User: The target is a PTS system fructose IIA component family protein from Bacilli.

Target sequence: MIGMILCGHGNFASGMYSAIKLIAGEQEDFATVDFSAGMSSEELKEQLLVQIAKTENGNGVVIFTDIPGGTPFNQAVLLSTENESVKIVSGTNLPLLLESSFKRDLSLTEFVSQALKSGAEGLKTFKIKETEPIREDSFGI

Starting minibinder: NNSDERELRLYKSRVQRRLERVEQGEKISKTQLRIMIIQIKLAAKIDPEAGEELAKRAEEVLEKNQ

Backbone model:
């Protein structure tokens, strides 16, 4: 089963996991790392290494980050370049995480591809149907 | 406890799999080496004898194959 690590600014990771736990229950080989105020990038890297050590089980691990180009993303990219068992997904939303949590038996390449698809499909809007204009002859009489 | 026994089995399995790949000729990256060292230390916190055995095994394999 592919390992999952959430990592983002502030309480992004712990906050998202609180929702996952409520909806889908406790998850095995699933970790959170919060990039908090006062934490250095070196401290963040060390915490990511520890969680990779705890969650990687021979089937790979994916680090999910909040935004591309932030410190969590940059550290995850560096780790992935030295270890083919580590992949990254960024721009993470809750539908992405929930759908991914049910697909952890896929190959690492397919898991990442499906995660990106689930994230995109989870972005929706709703439009209220426009009302018809009031007819002027209704007011004249 | 049951959680510690599960974790110990997982750390042992992960370290042994990494070392078997090295014995088969796969090179170990700096990141992979650090992860394995952390896993050995985590195993040692649960069972010091198991951790010592894993460390000895890792030293032997890396010395012969790296």
């Amino acid at each position: 089963m592919i390992g999952m690590i959430l990592c983002g600014h502030g309480n992004f990771a712990s906050g998202m996991y609180s929702a996952i736990k409520l909806i889908a229950g406790e998850q095995e080989d699933f970790a959170t790392v919060d990039f908090s105020a006062g934490m250095s990038s070196e401290e963040l890297k060390e915490q990511l290494l520890v969680q990779i050590a705890k969650t990687e089980n021979g089937n790979g691990v994916v680090i999910f980050t909040d935004i591309p180009g932030g410190t969590p993303f940059n550290q995850a990219v560096l780790l992935s370049t030295e270890n083919e068992s580590v992949k990254i997904v960024s721009g993470t939303n809750l539908p992405l995480l929930l759908e991914s949590s049910f697909k952890r038996d896929l190959s690492l390449t397919e898991f990442v591809s499906q995660a990106l698809k689930s994230g995109a499909e989870g972005l929706k809007t709703f439009k209220i149907k426009e009302t018809e204009p009031i007819r002027e002859d209704s007011f004249g009489i | 406890n049951n959680s510690d026994e599960r974790e110990l089995r997982l750390y042992k399995s992960r370290v042994q799999r990494r070392l078997e790949r090295v014995e088969q000729g796969e090179k170990i990256s700096k990141t992979q080496l650090r992860i394995m060292i952390i896993q050995i230390k985590l195993a040692a916190k649960i069972d010091p004898e198991a951790g010592e055995e894993l460390a000895k095994r890792a030293e032997e394999v890396l010395e012969k194959n790296q």

Expert: All structures and binding effects here are computed predictions, not measurements.

User: The first variant is S to T at position 29, in a binder loop. S29 hydrogen-bonds to the backbone of target E82. What happens?

Expert: It comes out ahead in the prediction and becomes the incumbent. T29 keeps that bond. Elsewhere, binder R6 gains a salt bridge with target D29, and binder R17 loses its bond to target N57. The contacts don't clearly explain the gain.

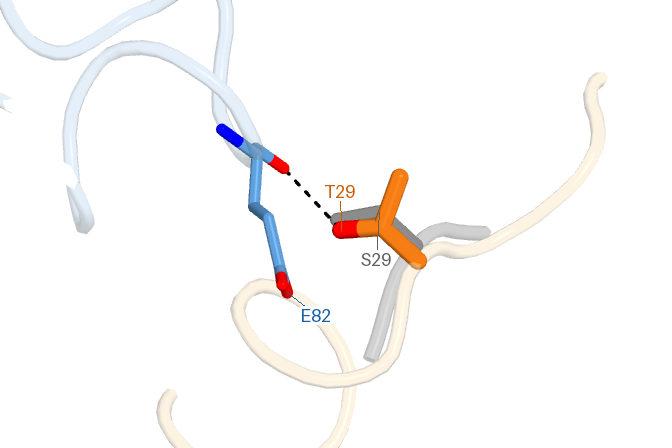
S to T at position 29 beside target E82, with the old side chain gray, the new one orange and the target blue. Each close-up shows one of several predicted models, with close polar atoms joined by dashes; the description keeps to bonds found in a majority of the models.

User: What about Q to N at position 32, R to N at 34 and L to N at 42? In the binder's second helix, these rest on target N83, pair with E46 and lie against K54, respectively.

Expert: The variant ranks far lower and is dropped. It has no reliable bound pose. Asparagine may be too short to replace these contacts, though no single mutation can be blamed.

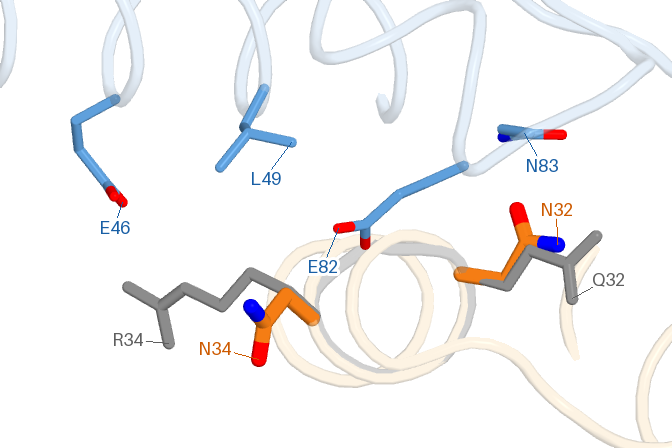
The asparagines at 32 and 34, overlaid on the earlier pose, near target E46, L49, E82 and N83.

User: Next are R to H at position 6, R to N at 17 and Q to S at 39. R6 pairs with target E28 and D29, R17 bonds to the G58 backbone, and Q39 sits against A53, bonding to its backbone.

Expert: The ranking is essentially unchanged, so the incumbent stays. H6 and N17 make no lasting contact, and S39 only grazes target A53. Either the old contacts matter little, or new ones compensate, such as a hydrogen bond from binder Q32 to target E84.

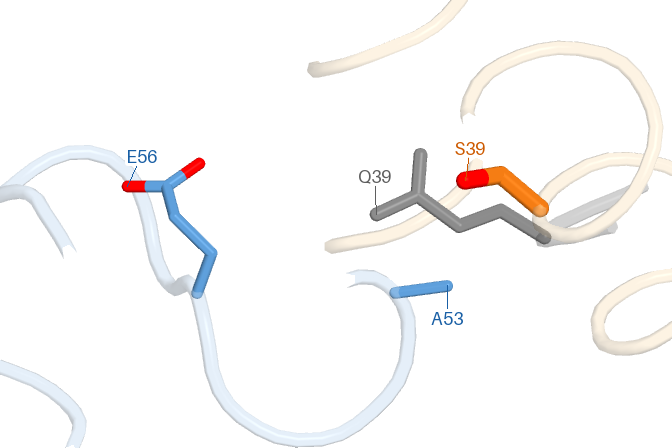
Q to S at position 39, with target A53 and E56.

User: Suppose we take R to Y at position 21, T to Y at 29 and I to Y at 35. R21 pairs with target E84, T29 bonds to the E82 backbone, and I35 nestles against L49, I52 and A53.

Expert: That falls far behind in the prediction, with no dependable pose. A tyrosine ring may crowd the nonpolar patch under binder position 35, but the other mutations could also be responsible.

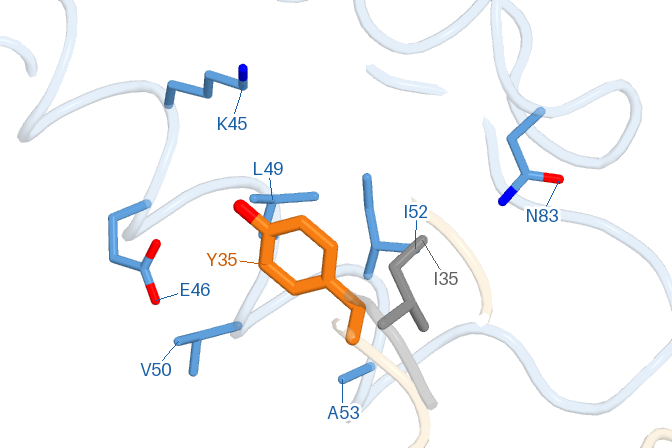
I to Y at position 35, overlaid on the earlier pose, near target L49, I52 and A53.

User: And R to M at position 6 with T to I at 31? R6 pairs with target E28 and D29, while T31 lies against E82 and hydrogen-bonds to it.

Expert: The pair is predicted to destabilize the complex severely, and the binding pose is uncertain. Since an earlier variant tolerates losing binder R6, suspicion leans toward I31, perhaps too bulky there.

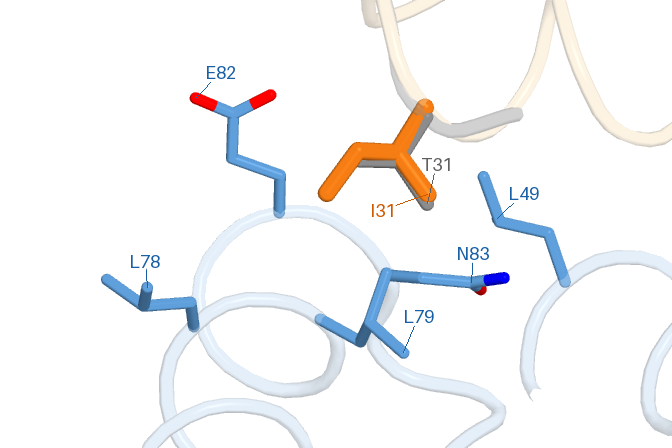
T to I at position 31, with target L49, L79, E82 and N83.

User: How about Q to K at position 32 and Q to R at 39? Q32 rests on target N83, and Q39 touches A53 and bonds to its backbone.

Expert: This variant ranks far higher and takes over as incumbent. K32 stays on target N83 and adds a salt bridge with E84. R39 keeps the A53 contacts and reaches target E56, bonding to its backbone and pairing with its charge. Long, positive side chains seem to suit these acidic loops, though each mutation's share is unknown.

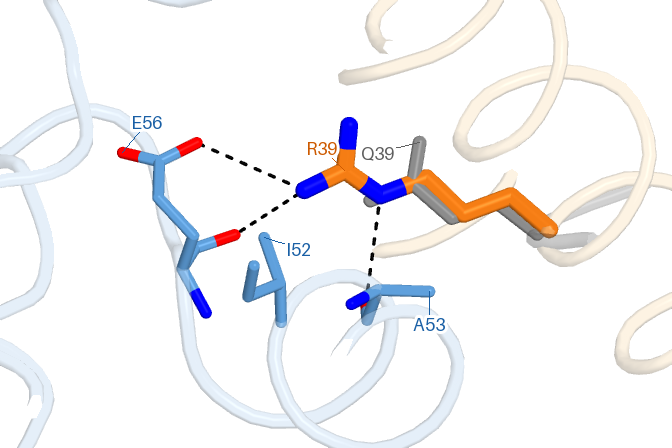
Q to R at position 39, with target I52, A53 and E56.

User: Now take L to M at position 10, R to M at 14 and E to A at 52. In the binder's first helix, L10 touches target N57, while R14 pairs with E56 and lies along N57 and G58. Binder E52, in the third helix, has no regular target contact.

Expert: Together they are predicted to stabilize the complex, and all are carried forward. M10 touches target K54 as well as N57, M14 lies along E56, N57 and G58, and binder A52 makes no contact. Flexible methionines may fit this loop well enough to offset the lost salt bridge, especially with binder R39 already pairing with E56.

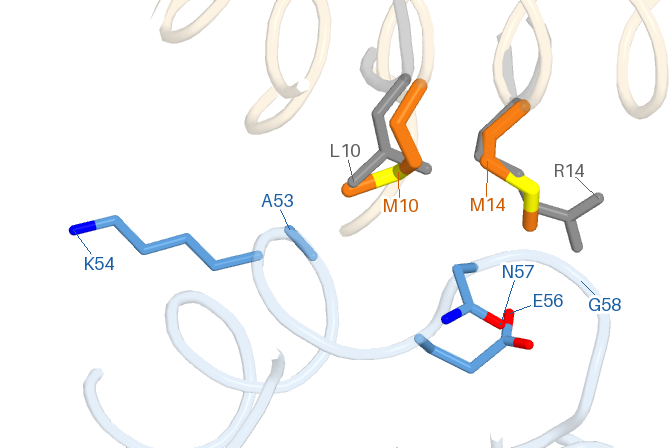
The methionines replacing L10 and R14, with target K54, E56, N57 and G58.

User: What of R to N at position 6, M to P at 14 and T to I at 29? R6 pairs with target E28, M14 covers E56 through G58, and T29 bonds to the E82 backbone.

Expert: The variant ranks far lower, and no trustworthy pose emerges. Proline lacks the backbone hydrogen a helix needs, and isoleucine lacks threonine's hydroxyl, so either could contribute.

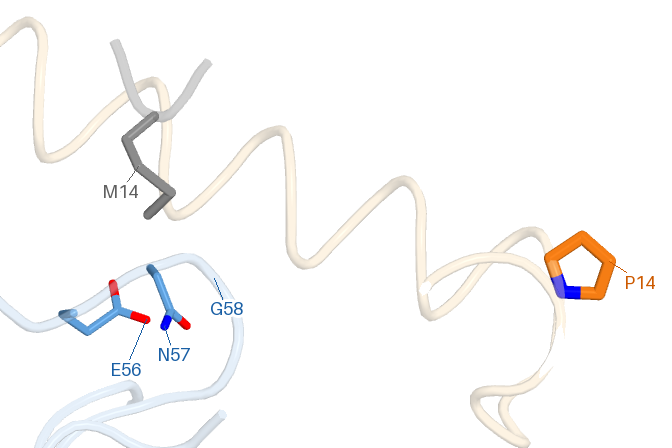
M to P at position 14, overlaid on the earlier pose, near target E56, N57 and G58.

User: Consider M to K at position 10 and M to L at 14. M10 touches target K54 and N57, and M14 spans E56 through G58.

Expert: They come out about level, and the incumbent keeps its methionines. K10 pairs with target D29 and hydrogen-bonds to N57 and the K54 backbone, while L14 touches only N57. The polar gains may balance the reduced packing.

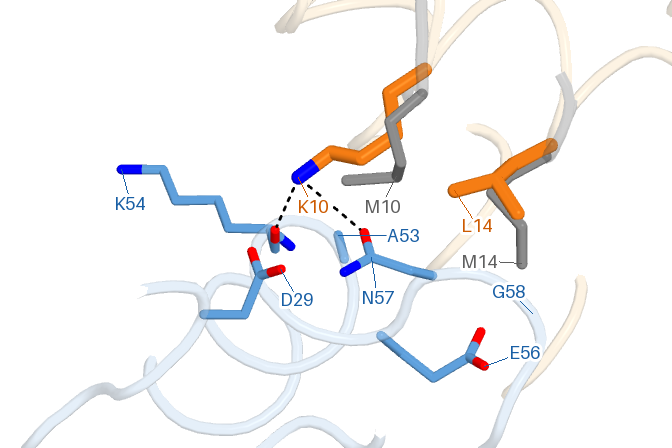
K at position 10 and L at 14, with target D29, K54, N57 and G58.

User: What does R to L at position 21 do alone? R21 forms a salt bridge with target E84.

Expert: The ranking hardly moves, and the mutation isn't kept. L21 has no persistent target contact. The bridge looks dispensable, perhaps because binder K32 also pairs with E84.

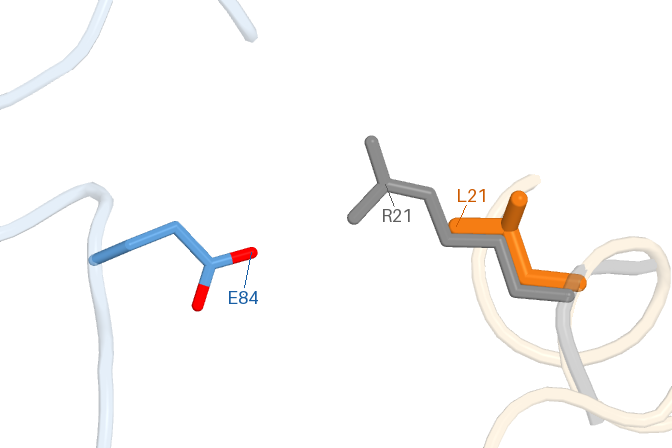
R to L at position 21, with target E84.

User: Then there are S to R at position 13, T to V at 31 and R to E at 34. S13 has no stable contact, T31 touches and hydrogen-bonds to target E82, and R34 pairs with E46.

Expert: This set comes out ahead in the prediction and is the new incumbent. R13 bonds to the backbone of target N57. V31 keeps a backbone bond to E82 and packs against both it and L79. E34 touches target L49 and pairs with K45, despite sitting near the negative E46. Valine plausibly offers L79 a nonpolar surface without adding bulk, but the credit can't be divided.

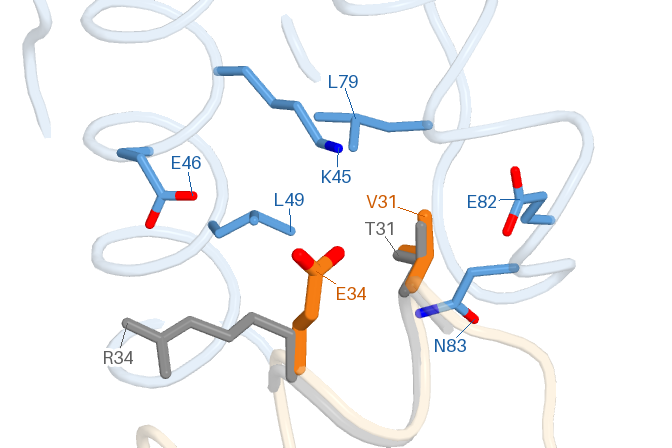
V at position 31 and E at 34, with target K45, E46, L49, L79 and E82.

User: How do M to K at position 10, R to L at 21 and V to M at 31 fare? M10 touches target K54 and N57, R21 now just brushes E84, and V31 sits on L79 and E82.

Expert: They rank lower and are set aside. K10 pairs with target D29 and bonds to the K54 backbone, and L21 is out of contact. M31 spreads onto target L49 and N83, but the E82 backbone bonds of binder positions 29 and 31 disappear. K10 and L21 appear in earlier neutral variants, so methionine's length is the likelier problem.

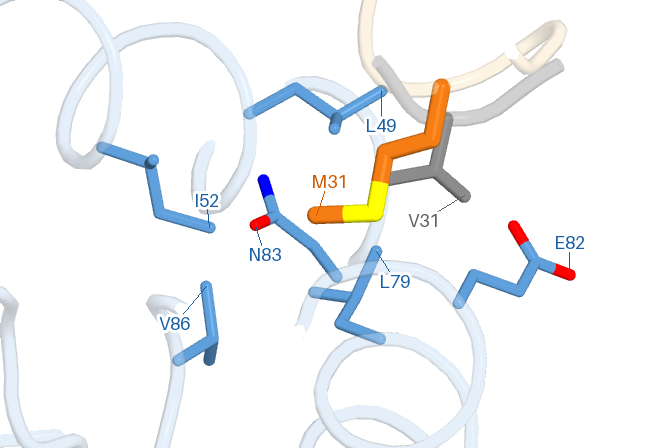
V to M at position 31, with target L49, L79, E82 and N83.

User: What about Y to M at position 11, R to K at 17 and V to D at 31? Y11 grazes target A53 and K54, R17 bonds to the G58 backbone, and V31 rests on L79 and E82.

Expert: A large destabilization is predicted, so the incumbent stands. M11 and K17 only skim the target. D31 pairs with target K45 but leaves L79 and sits close to the negative E82, while binder E34 loses its own bridge to K45. Repulsion and competition for that lysine are plausible causes, though D31 isn't isolated.

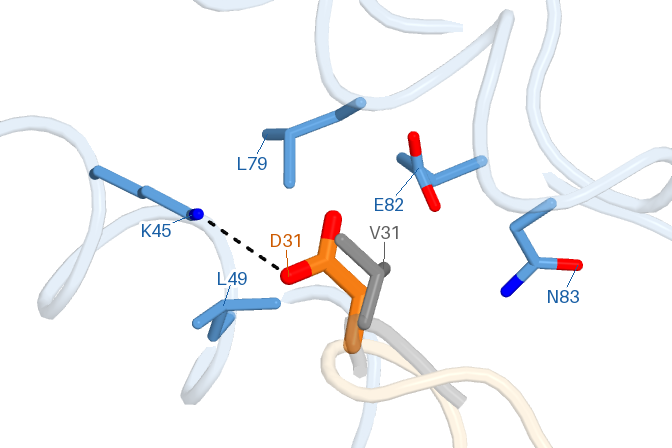
V to D at position 31, with target K45, L79 and E82.

User: Take R to F at position 6 with R to Q at 39. R6 pairs with target E28, and R39 grips A53 and E56.

Expert: The variant lands far behind in the prediction and has no convincing pose. Glutamine can't form the salt bridge with target E56, which may matter more now that binder R14 is gone. F6 may also contribute.

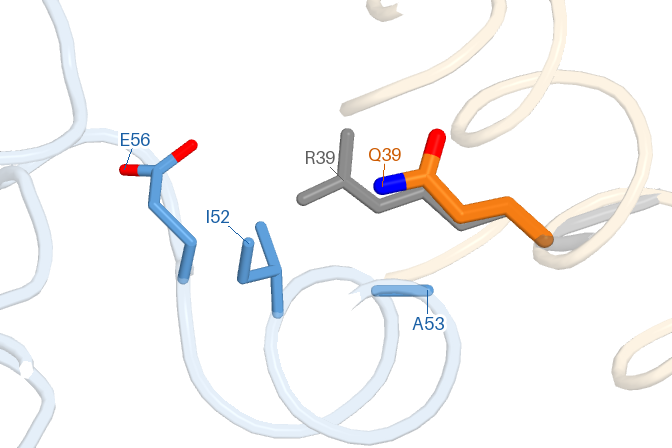
R to Q at position 39, overlaid on the earlier pose, near target A53 and E56.

User: And R to Y at position 39 alone? R39 bonds to the backbones of target A53 and E56 and pairs with the charge on E56.

Expert: It ranks far lower, without a reliable pose, so R39 stays. Here the loss belongs to one mutation. A stiff, neutral ring probably can't reproduce arginine's charge and hydrogen bonds, and may not fit.

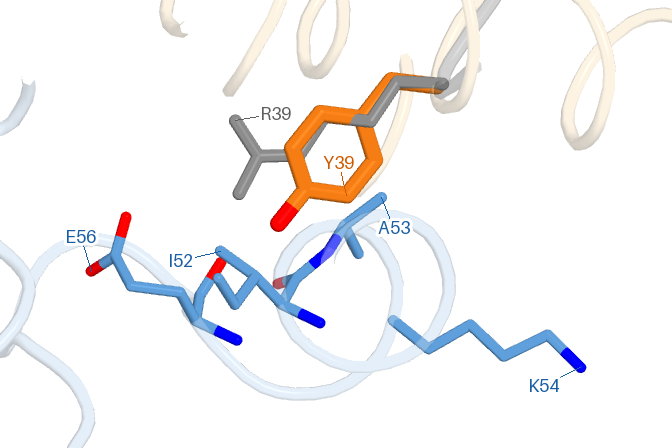
R to Y at position 39, overlaid on the earlier pose, near target A53, K54 and E56.

User: What happens with M to L at position 14, T to Y at 29 and I to H at 35? M14 touches target N57 and G58, T29 rests on and bonds to E82, and I35 contacts L49, I52 and A53.

Expert: They are predicted to destabilize the complex greatly, leaving the pose unresolved. L14 is tolerated in an earlier variant, which points toward the rings at binder positions 29 and 35, without separating them.

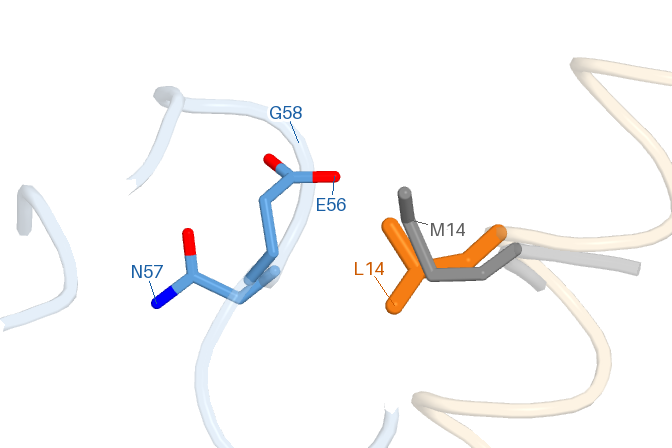
M to L at position 14, overlaid on the earlier pose, near target E56, N57 and G58.

User: How about R to N at position 13, E to N at 34 and I to V at 38? R13 bonds to the backbone of target N57, E34 pairs with K45 and touches L49, and I38 covers L49, V50 and A53.

Expert: This one comes out behind in the prediction and isn't kept. N13 loses contact, N34 gives up the salt bridge and only brushes target L49, and V38 retains V50 and A53 but not L49. The shorter side chains probably leave the interface underfilled.

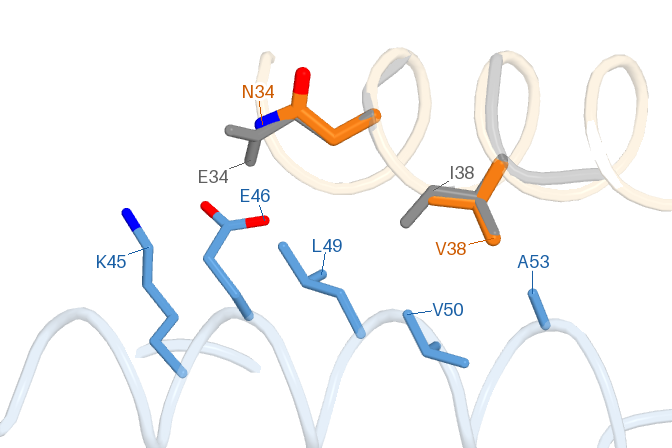
V at position 38 and N at 34, with target K45, L49, V50 and A53.

User: Which design is best overall, and what does this target want?

Expert: The best is the incumbent, which ranks far higher than the start and has a confidently predicted interface. It carries M10, R13, M14, T29, V31, K32, E34, R39 and A52.

Final sequence: NNSDERELRMYKRMVQRRLERVEQGEKITKVKLEIMIIRIKLAAKIDPEAGAELAKRAEEVLEKNQ

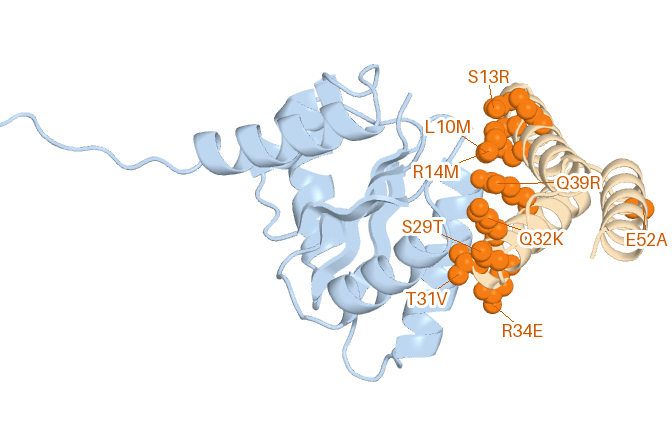
The whole final complex, with the target pale blue, the binder pale orange and side chains that differ from the start as orange spheres.

The predictions favor a nonpolar center on the binder's second helix, with I35 and I38 against the target helix bearing L49 and A53, and L42 beside target K54. Around it they favor matched charges: binder R39 for target E56, K32 for target E84 and E34 for target K45. Near target E82 they prefer compact side chains, threonine at 29 and valine at 31. On the first helix, methionines at 10 and 14 and arginine at 13 suit the target's N57 loop, while the salt bridge from binder position 21 seems optional.

They disfavor tyrosine at 39 most directly. With less certainty, because the mutations come in groups, they argue against rings at 29 and 35, larger or acidic residues at 31, proline at 14, and shortening several interface side chains at once.